Scientist: The target is the type II toxin-antitoxin system HicB family antitoxin from Rhodospirillales: MMEYKGYKAQIDFDNDAGVFVGEVINTHDGITFTGRSVDELRESFRRAVDDYLDLSCDMGGDGEQPFSGRLSIRINPILHRAIADCAAREGKSLSAWIADCLGRAAGVAKVKAS

The starting binder is this nanobody, numbered sequentially rather than by an antibody scheme: QVQLQESGGGLVQPGGSLRLSCAASGFGDDDEYSSWVRQAPGEGREWVSFISKDTGAKYYADSVKGRFTIARDNVKNTLYLLMDSLKSDDTAVYYCAKIYIKREGPGEVYWGQGTQVTVSS

Modelled complex:
């Protein structure tokens, strides 16, 4: 399975056309690409993803992105201040503090020291 | 001088099929993407499908994936949309577009006149 910018593609061989065919599997929209060799297929994949992102912007959207690591939430202003104070006490950015908390809540063990 | 002209729309029963065509003239050989976009009554425009001239990459909106097929005849400079398993929700004016993607700003988009597709029982 190929990966690029968080997009994952499943590869198959089209016997009738004699080429490899890739299909992105972690988006709702359909995205396909082809290649005659592994190297050509990888380049087609990267280009297809980059062009998809540009086309989505031109058509008035951000494009459908799989788990990019970006998250936008709205929280109570009192909570916002409280977590900012917690992060400051620990000498962490707010983002780092939130990521640590979410990791613990989701059961994701730290792989390396922060 | 740049012209895009759609054809092939019409009235069809649910479950039916249509083939839309888009003839392009006045363009050089250097278009990057060709697309179909539709607009239902009272709705905004919704992209349906794109195809890359250079790589042959194809894109389908979730609403049409598995039912529509985009194709391009580079010799005739003609874009096609093969529409199968049509539903009443597919009723719209279908526009052909040519899109040039730019890294440093908005792309250039050229639109056709549109062709009406009506799916009615």
């Amino acid at each position: 399975m190929m990966e690029y910018k968080g997009y994952k593609a499943q590869i198959d061989f089209d016997n009738d056309a004699g080429v490899f065919v890739g299909e992105v599997i972690n988006t709702h929209d359909g995205i396909t690409f082809t290649g005659r060799s592994v190297d050509e297929l990888r380049e087609s994949f990267r280009r297809a993803v980059d062009d998809y992102l540009d086309l989505s912007c031109d058509m008035g959207g951000d494009g459908e992105q799989p788990f990019s690591g970006r998250l936008s939430i709205r929280i109570n202003p009192i909570l916002h201040r409280a977590i900012a104070d917690c992060a400051a006490r620990e000498g962490k950015s707010l983002s780092a503090w939130i990521a640590d908390c979410l990791g613990r809540a989701a059961g994701v063990a730290k792989v390396k020291a922060s | 001088q740049v012209q895009l002209q759609e054809s092939g729309g019409g009235l069809v029963q649910p479950g039916g099929s249509l083939r839309l065509s888009c003839a392009a003239s006045g363009f050089g050989d250097d278009d990057e993407y060709s697309s179909w976009v539709r607009q239902a009554p009272g709705e905004g425009r919704e992209w349906v499908s794109f195809i890359s001239k250079d790589t042959g990459a194809k894109y389908y909106a979730d609403s049409v994936k598995g039912r529509f097929t985009i194709a391009r005849d580079n010799v005739k400079n003609t874009l096609y949309l093969l529409m199968d398993s049509l539903k009443s929700d597919d009723t719209a004016v279908y526009y052909c577009a040519k899109i040039y993607i730019k890294r440093e700003g908005p792309g250039e988009v050229y639109w056709g006149q549109g062709t009406q597709v009506t799916v009615s029982s």

Colleague: Every structure and outcome here is a computed prediction, with no measurements behind it.

Scientist: Would the binder swap p.Tyr33Arg leave it binding the target any differently?

Colleague: Yes, more weakly in the prediction. Tyr33, in CDR1, hydrogen-bonds to target Asp51 and rests against it and Leu55 on a helix. Arginine could in principle pair with the aspartate, but no reliable binding arrangement emerges. The start remains the working design.

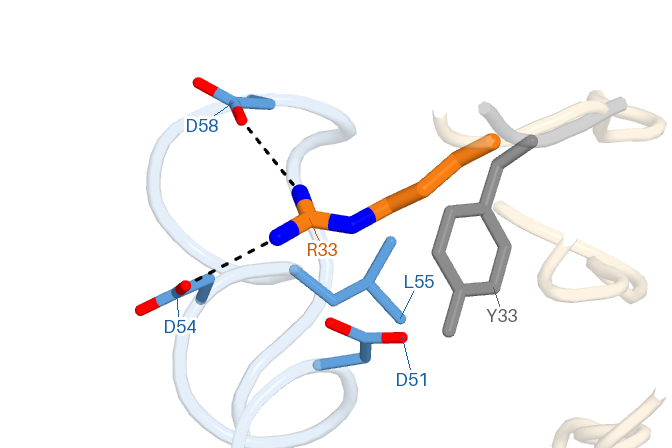
The p.Tyr33Arg swap beside target Asp51, Asp54, Leu55 and Asp58, with the old side chain gray, the new orange and target residues blue. Dashes in these pictures mark polar contacts in a single prediction; the discussion ignores those that don't recur across predictions.

Scientist: Is p.Ala57Tyr/p.Tyr59Gln expected to enhance or reduce affinity?

Colleague: It is expected to reduce it greatly, and is dropped. In CDR2, Ala57 grazes target Thr32, Phe33 and Ala48, while binder Tyr59 nestles against target Ile31, Ala48 and Tyr52. The candidate cannot be placed reliably. Crowding at 57 or losing the ring at 59 could be responsible.

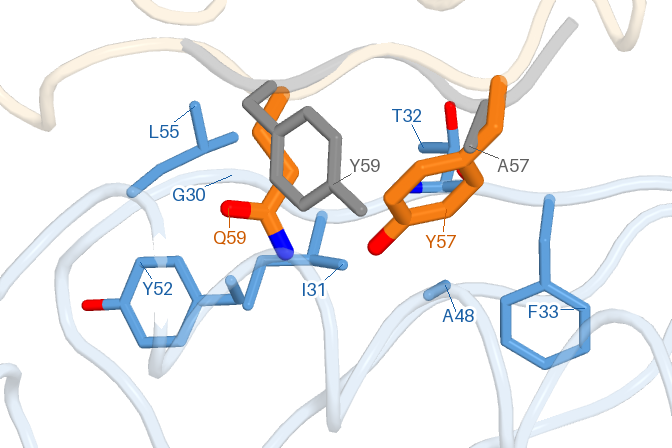
The p.Ala57Tyr/p.Tyr59Gln candidate laid onto the earlier pose, near target Ile31, Thr32, Phe33, Ala48 and Tyr52.

Scientist: Tell me whether p.Lys58Gln affects binding.

Colleague: It seems to: predicted binding weakens sharply, so lysine stays. Binder Lys58 pairs its backbone with that of Thr32 in a target strand. Glutamine could do likewise, so that bond doesn't explain why this candidate finds no convincing fit.

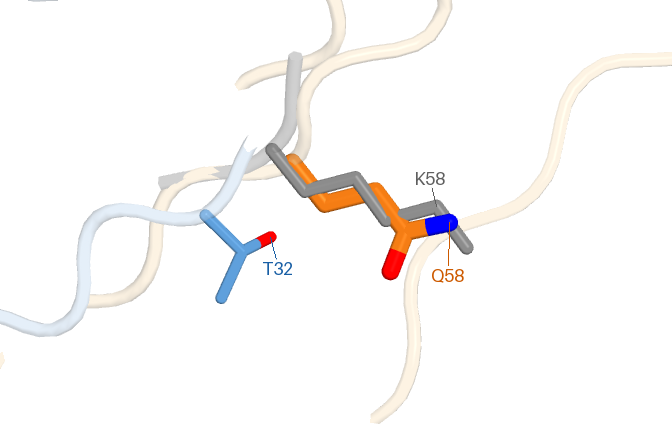
The p.Lys58Gln candidate laid onto the earlier pose, beside target Thr32.

Scientist: Does p.Lys58Ile reduce the binder's hold?

Colleague: Yes, the predicted hold is much reduced, and the swap is discarded. A branched hydrocarbon replaces a flexible, charged side chain, and the placement becomes too uncertain to tell whether the bond to target Thr32 survives.

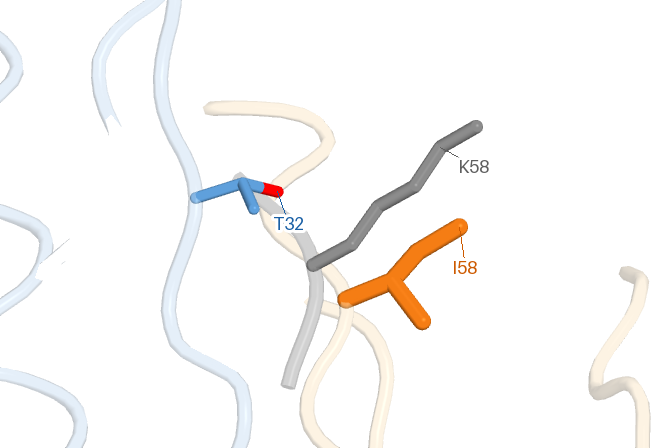
The p.Lys58Ile swap beside target Thr32.

Scientist: Would you expect p.Gly107His to destabilise the complex?

Colleague: No, the modelled complex is stabilised. Gly107, in CDR3, only brushes target Asp58, whereas histidine lies against target Asp54. A polar ring plausibly suits this acidic stretch of helix, reaching surface that glycine cannot. His107 joins the working design.

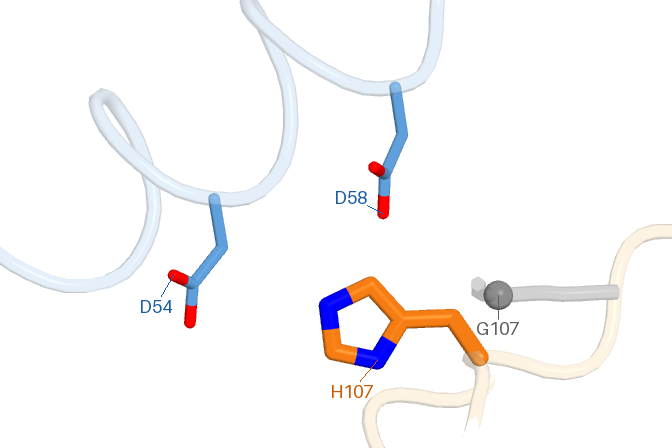
The p.Gly107His swap beside target Asp54 and Asp58.

Scientist: Would p.Tyr33Phe bind any differently from that working design?

Colleague: No, predicted binding is essentially the same, and tyrosine stays. Phenylalanine gives up the hydrogen bond to target Asp51 but still covers Asp51 and Leu55, suggesting that the ring matters more than its hydroxyl.

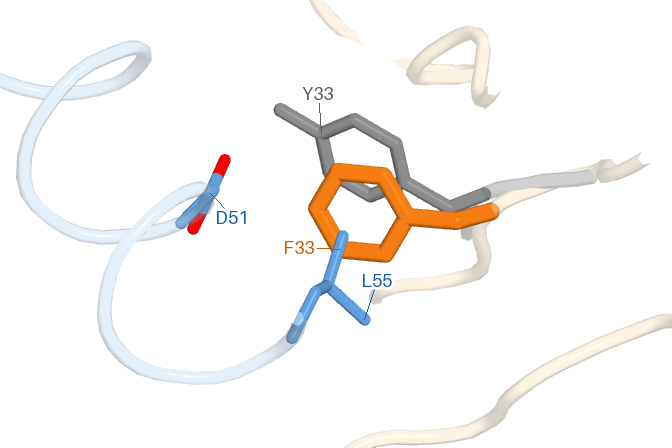
The p.Tyr33Phe swap beside target Asp51 and Leu55.

Scientist: Is p.Tyr33Arg/p.Ile99Thr expected to raise or lower affinity?

Colleague: It is expected to lower it, so neither is kept. Arg33 forms salt bridges with target Asp51 and Asp58 but leaves Leu55. In CDR3, position 99 trades contact with target Leu55 and Met59 for a hydrogen bond to Asp58, and the binder shifts. The polar gains apparently don't repay the lost hydrophobic contact.

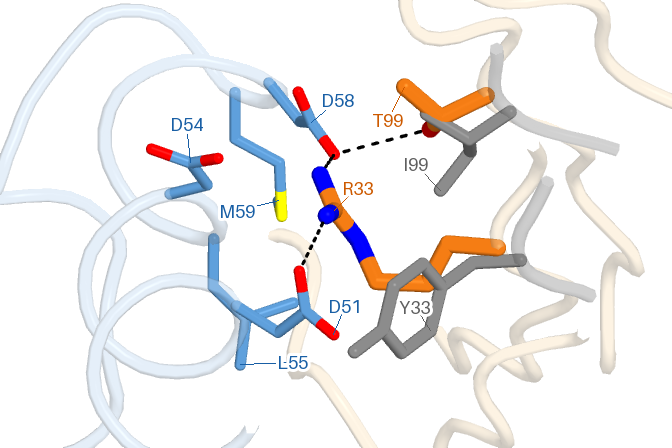
The p.Tyr33Arg/p.Ile99Thr swaps beside target Asp51, Asp54, Leu55, Asp58 and Met59.

Scientist: Tell me whether p.Val109Thr affects binding.

Colleague: It doesn't appear to in the prediction, and valine stays. Val109, in CDR3, leans on target Met59, while the similarly shaped but more polar threonine only skims it. That contact seems dispensable.

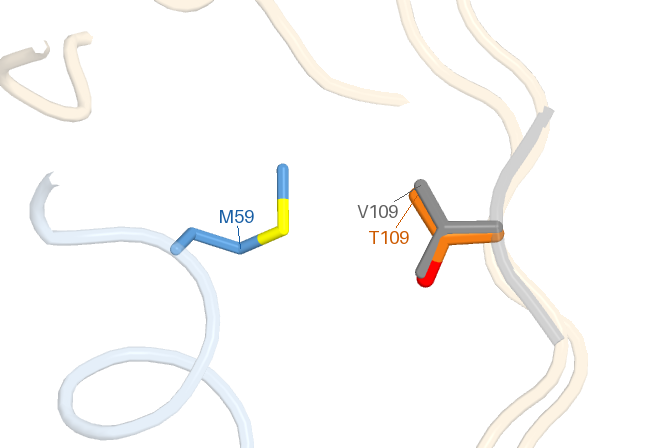
The p.Val109Thr swap beside target Met59.

Scientist: Does p.Asp31Glu/p.Gly56Thr loosen the hold?

Colleague: No, the predicted hold becomes firmer, and both are carried forward. Binder position 31 loses its salt bridge to target Arg47. Binder Thr56 gains a backbone-to-backbone hydrogen bond with target Thr34, where glycine had no lasting contact, while binder Thr55 loses its bond to that residue. Threonine may favor an extended backbone suited to strand pairing, though neither swap is tested alone.

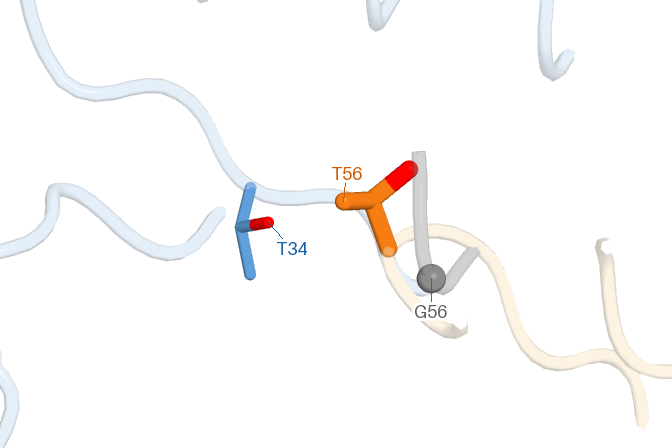
The p.Gly56Thr swap beside target Thr34.

Scientist: Would you expect p.Tyr33Leu/p.Lys58Tyr to destabilise the complex?

Colleague: Yes, it is predicted to be less stable, and both are dropped. Leu33 still meets target Asp51 and Leu55, without the hydrogen bond. Binder Tyr58 keeps the backbone pairing with target Thr32 and also rests against it. Losing the ring at 33 may be the cost, but the two effects can't be separated.

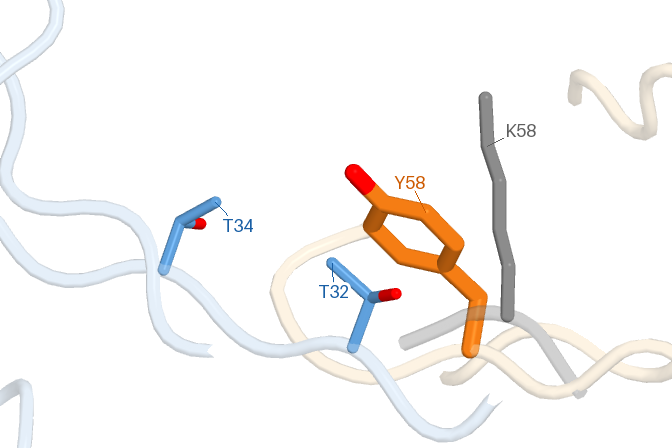
The p.Lys58Tyr swap beside target Thr32 and Thr34.

Scientist: Would p.Ser35Phe/p.Phe50Trp change how it binds?

Colleague: Yes, modelled binding is weaker, so the working design stands. Ser35, in CDR1, grazes target Met59, while phenylalanine there finds no steady partner. In CDR2, position 50 goes from target Leu55 and Met59 to Tyr52 and Leu55, and binder Tyr59 loses target Ile31. The added bulk may disturb the fit.

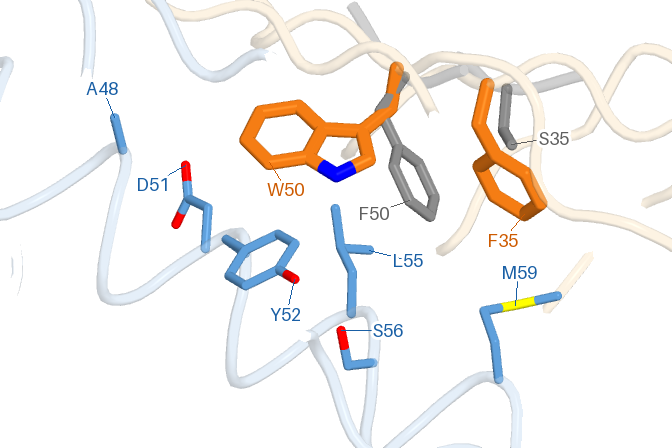
The p.Ser35Phe/p.Phe50Trp swaps near target Tyr52, Leu55 and Met59.

Scientist: On the current working design, is p.Tyr33Arg expected to enhance or reduce affinity?

Colleague: It is expected to do neither, and isn't kept. Arginine exchanges tyrosine's hydrogen bond and its contact with target Leu55 for salt bridges to target Asp51 and Asp54, seemingly an even trade. Since it hurt the starting design, its effect appears to depend on the rest of the binder.

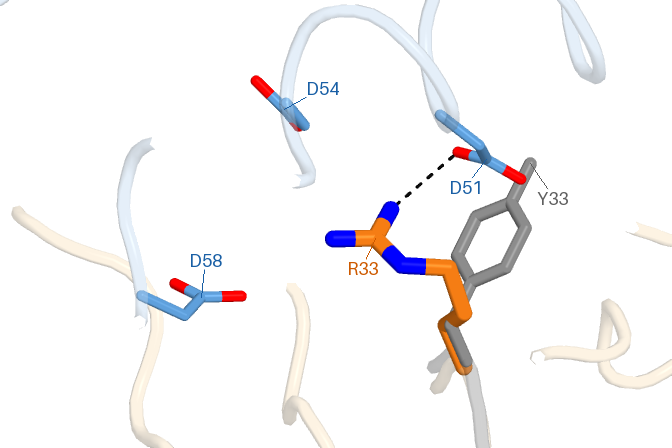
The p.Tyr33Arg swap, with the old binder laid onto the new pose, beside target Asp51, Asp54 and Asp58.

Scientist: Tell me whether p.Tyr33Ala/p.Ile99Leu affects binding.

Colleague: It seems to: computed binding weakens greatly, and the pair is discarded. Ala33 hardly reaches target Asp51 and Leu55, and binder Leu99 keeps target Leu55 but exchanges Met59 for Asp54. Binder Tyr59 also loses its hydrogen bond to the backbone of target Ala48. Removing the ring probably leaves a gap, though leucine may contribute.

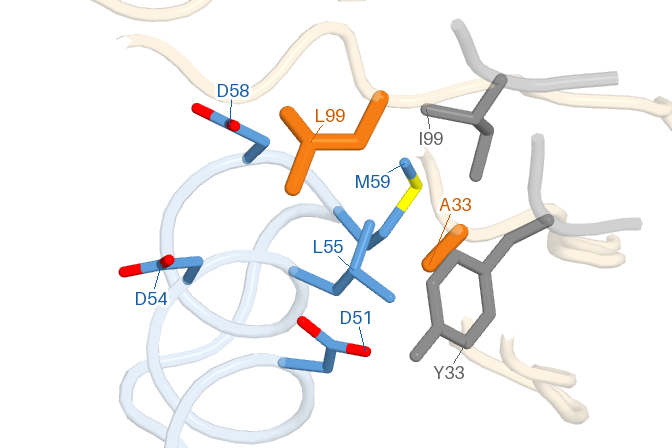
The p.Tyr33Ala/p.Ile99Leu swaps beside target Asp51, Asp54, Leu55, Asp58 and Met59.

Scientist: Does p.Ala57Asp reduce the hold?

Colleague: Yes, the predicted hold falls steeply, so alanine stays. Ala57 lightly touches target Thr32, and with aspartate no dependable complex emerges. A larger, charged group may be hard to accommodate near the nonpolar target Phe33 and Ala48.

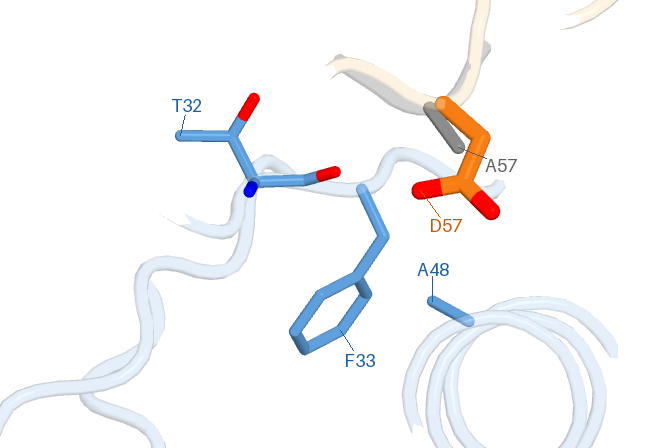
The p.Ala57Asp candidate laid onto the earlier pose, beside target Thr32, Phe33 and Ala48.

Scientist: Would you expect p.Lys58Ile to destabilise the complex on this working design?

Colleague: No, here it is predicted to stabilise it, and it is kept. Ile58 preserves the backbone pairing with target Thr32 and adds further hydrogen bonding to it through the binder's backbone. Isoleucine favors strands, which may help now that binder Thr56 pairs nearby. That is an inference, since binder positions 31 and 107 also differ from the start, where this swap fares badly.

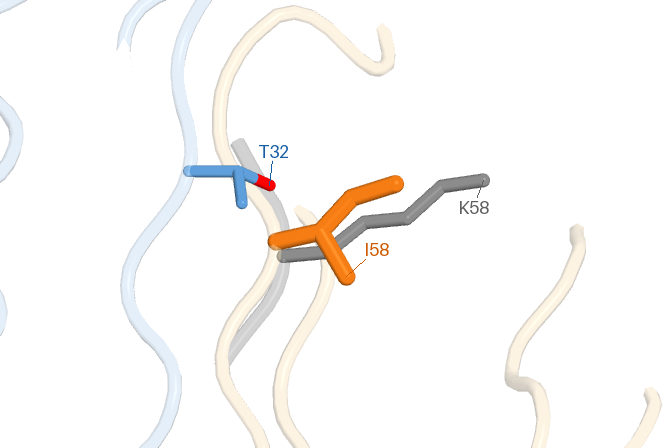
The p.Lys58Ile swap beside target Thr32.

Scientist: Would p.Phe50Tyr bind any differently?

Colleague: No, essentially no differently in the prediction, and it isn't adopted. The hydroxyl-bearing ring keeps target Leu55 but loses Met59, which binder Val37 now touches. Gains and losses around the site seem to cancel.

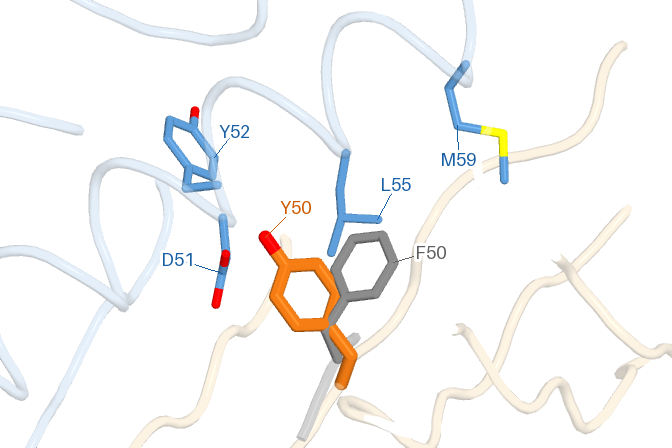
The p.Phe50Tyr swap beside target Asp51, Tyr52, Leu55 and Met59.

Scientist: Is p.Phe50His/p.Lys53Ala expected to raise or lower affinity?

Colleague: It is expected to raise it, and both enter the working design. His50 sits against target Leu55 and Met59 as phenylalanine did, and binder position 53 has no lasting target contact either way. The contacts don't explain the gain or show which swap supplies it.

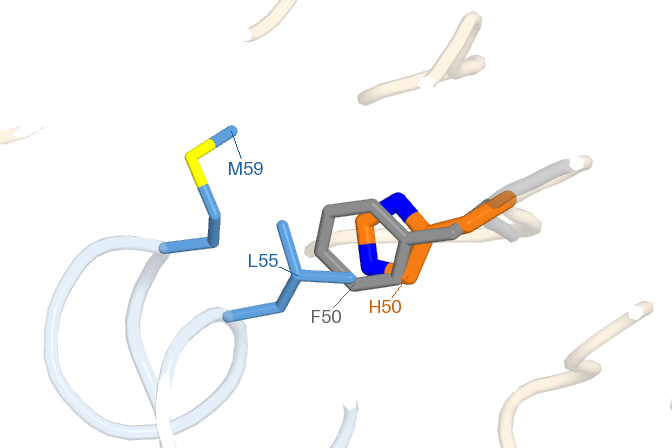
The p.Phe50His swap beside target Leu55 and Met59.

Scientist: Tell me whether p.Pro106Arg affects binding.

Colleague: Predicted binding appears unchanged, so proline stays. Neither residue at this CDR3 position engages the target steadily, which suggests that added positive charge is not enough by itself, despite the acidic helix.

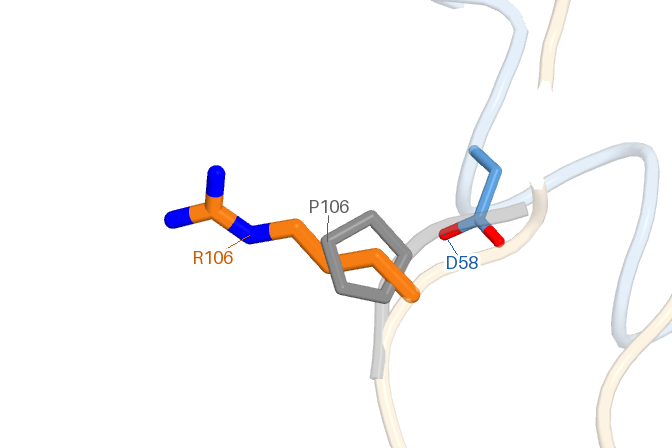
The p.Pro106Arg swap with target Asp58.

Scientist: Does p.Tyr33Trp loosen the hold?

Colleague: Yes, the predicted hold is far weaker, and tyrosine stays. Tryptophan still lies against target Asp51 and Leu55 but lacks the hydrogen bond, and binder Ile58 loses its added bond to target Thr32. Since phenylalanine was tolerated without a hydroxyl, the larger ring is the likelier problem.

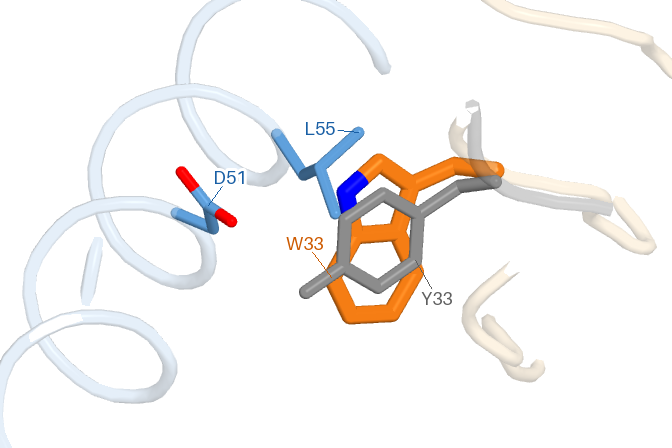
The p.Tyr33Trp swap beside target Asp51 and Leu55.

Scientist: Which design comes out best overall?

Colleague: The one carrying p.Asp31Glu/p.Phe50His/p.Lys53Ala/p.Gly56Thr/p.Lys58Ile/p.Gly107His, which has a confidently modelled interface and is predicted to bind far better than the start: QVQLQESGGGLVQPGGSLRLSCAASGFGDDEEYSSWVRQAPGEGREWVSHISADTTAIYYADSVKGRFTIARDNVKNTLYLLMDSLKSDDTAVYYCAKIYIKREGPHEVYWGQGTQVTVSS

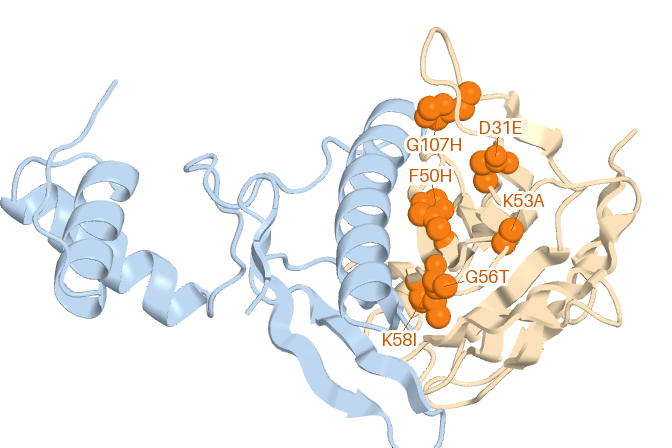
The whole final complex, target pale blue and binder pale orange, with side chains that differ from the start as orange spheres.

Scientist: What does this target want from a binder?

Colleague: The predictions favor backbone pairing along its strand, with binder Thr56, Ile58 and Tyr60 bonding to target Thr34, Thr32 and Gly30. Beta-branched side chains seem to suit 56 and 58, though isoleucine helps only in the later setting. Between them, they favor a small Ala57 and an aromatic Tyr59, which reaches target Ile31, Ala48 and Tyr52. Binder framework residues Asp62 and Lys65 hold the adjoining target loop around His28 and Asp29.

On the helix, they favor covering target Leu55 and Met59 with rings and hydrophobic side chains, supplied by binder Trp47, His50, Ile99, Ile101 and Trp111. Binder position 33 suits tyrosine or phenylalanine against target Asp51 and Leu55, and binder His107 suits target Asp54 and Asp58.

The predictions disfavor tryptophan at binder position 33 and aspartate at 57, while arginine at 33 at best breaks even. Less certainly, because those swaps come in pairs, they argue against shrinking 33, enlarging 35, 50 or 57 substantially, and trading the hydrophobic contacts at 59 or 99 for polar ones.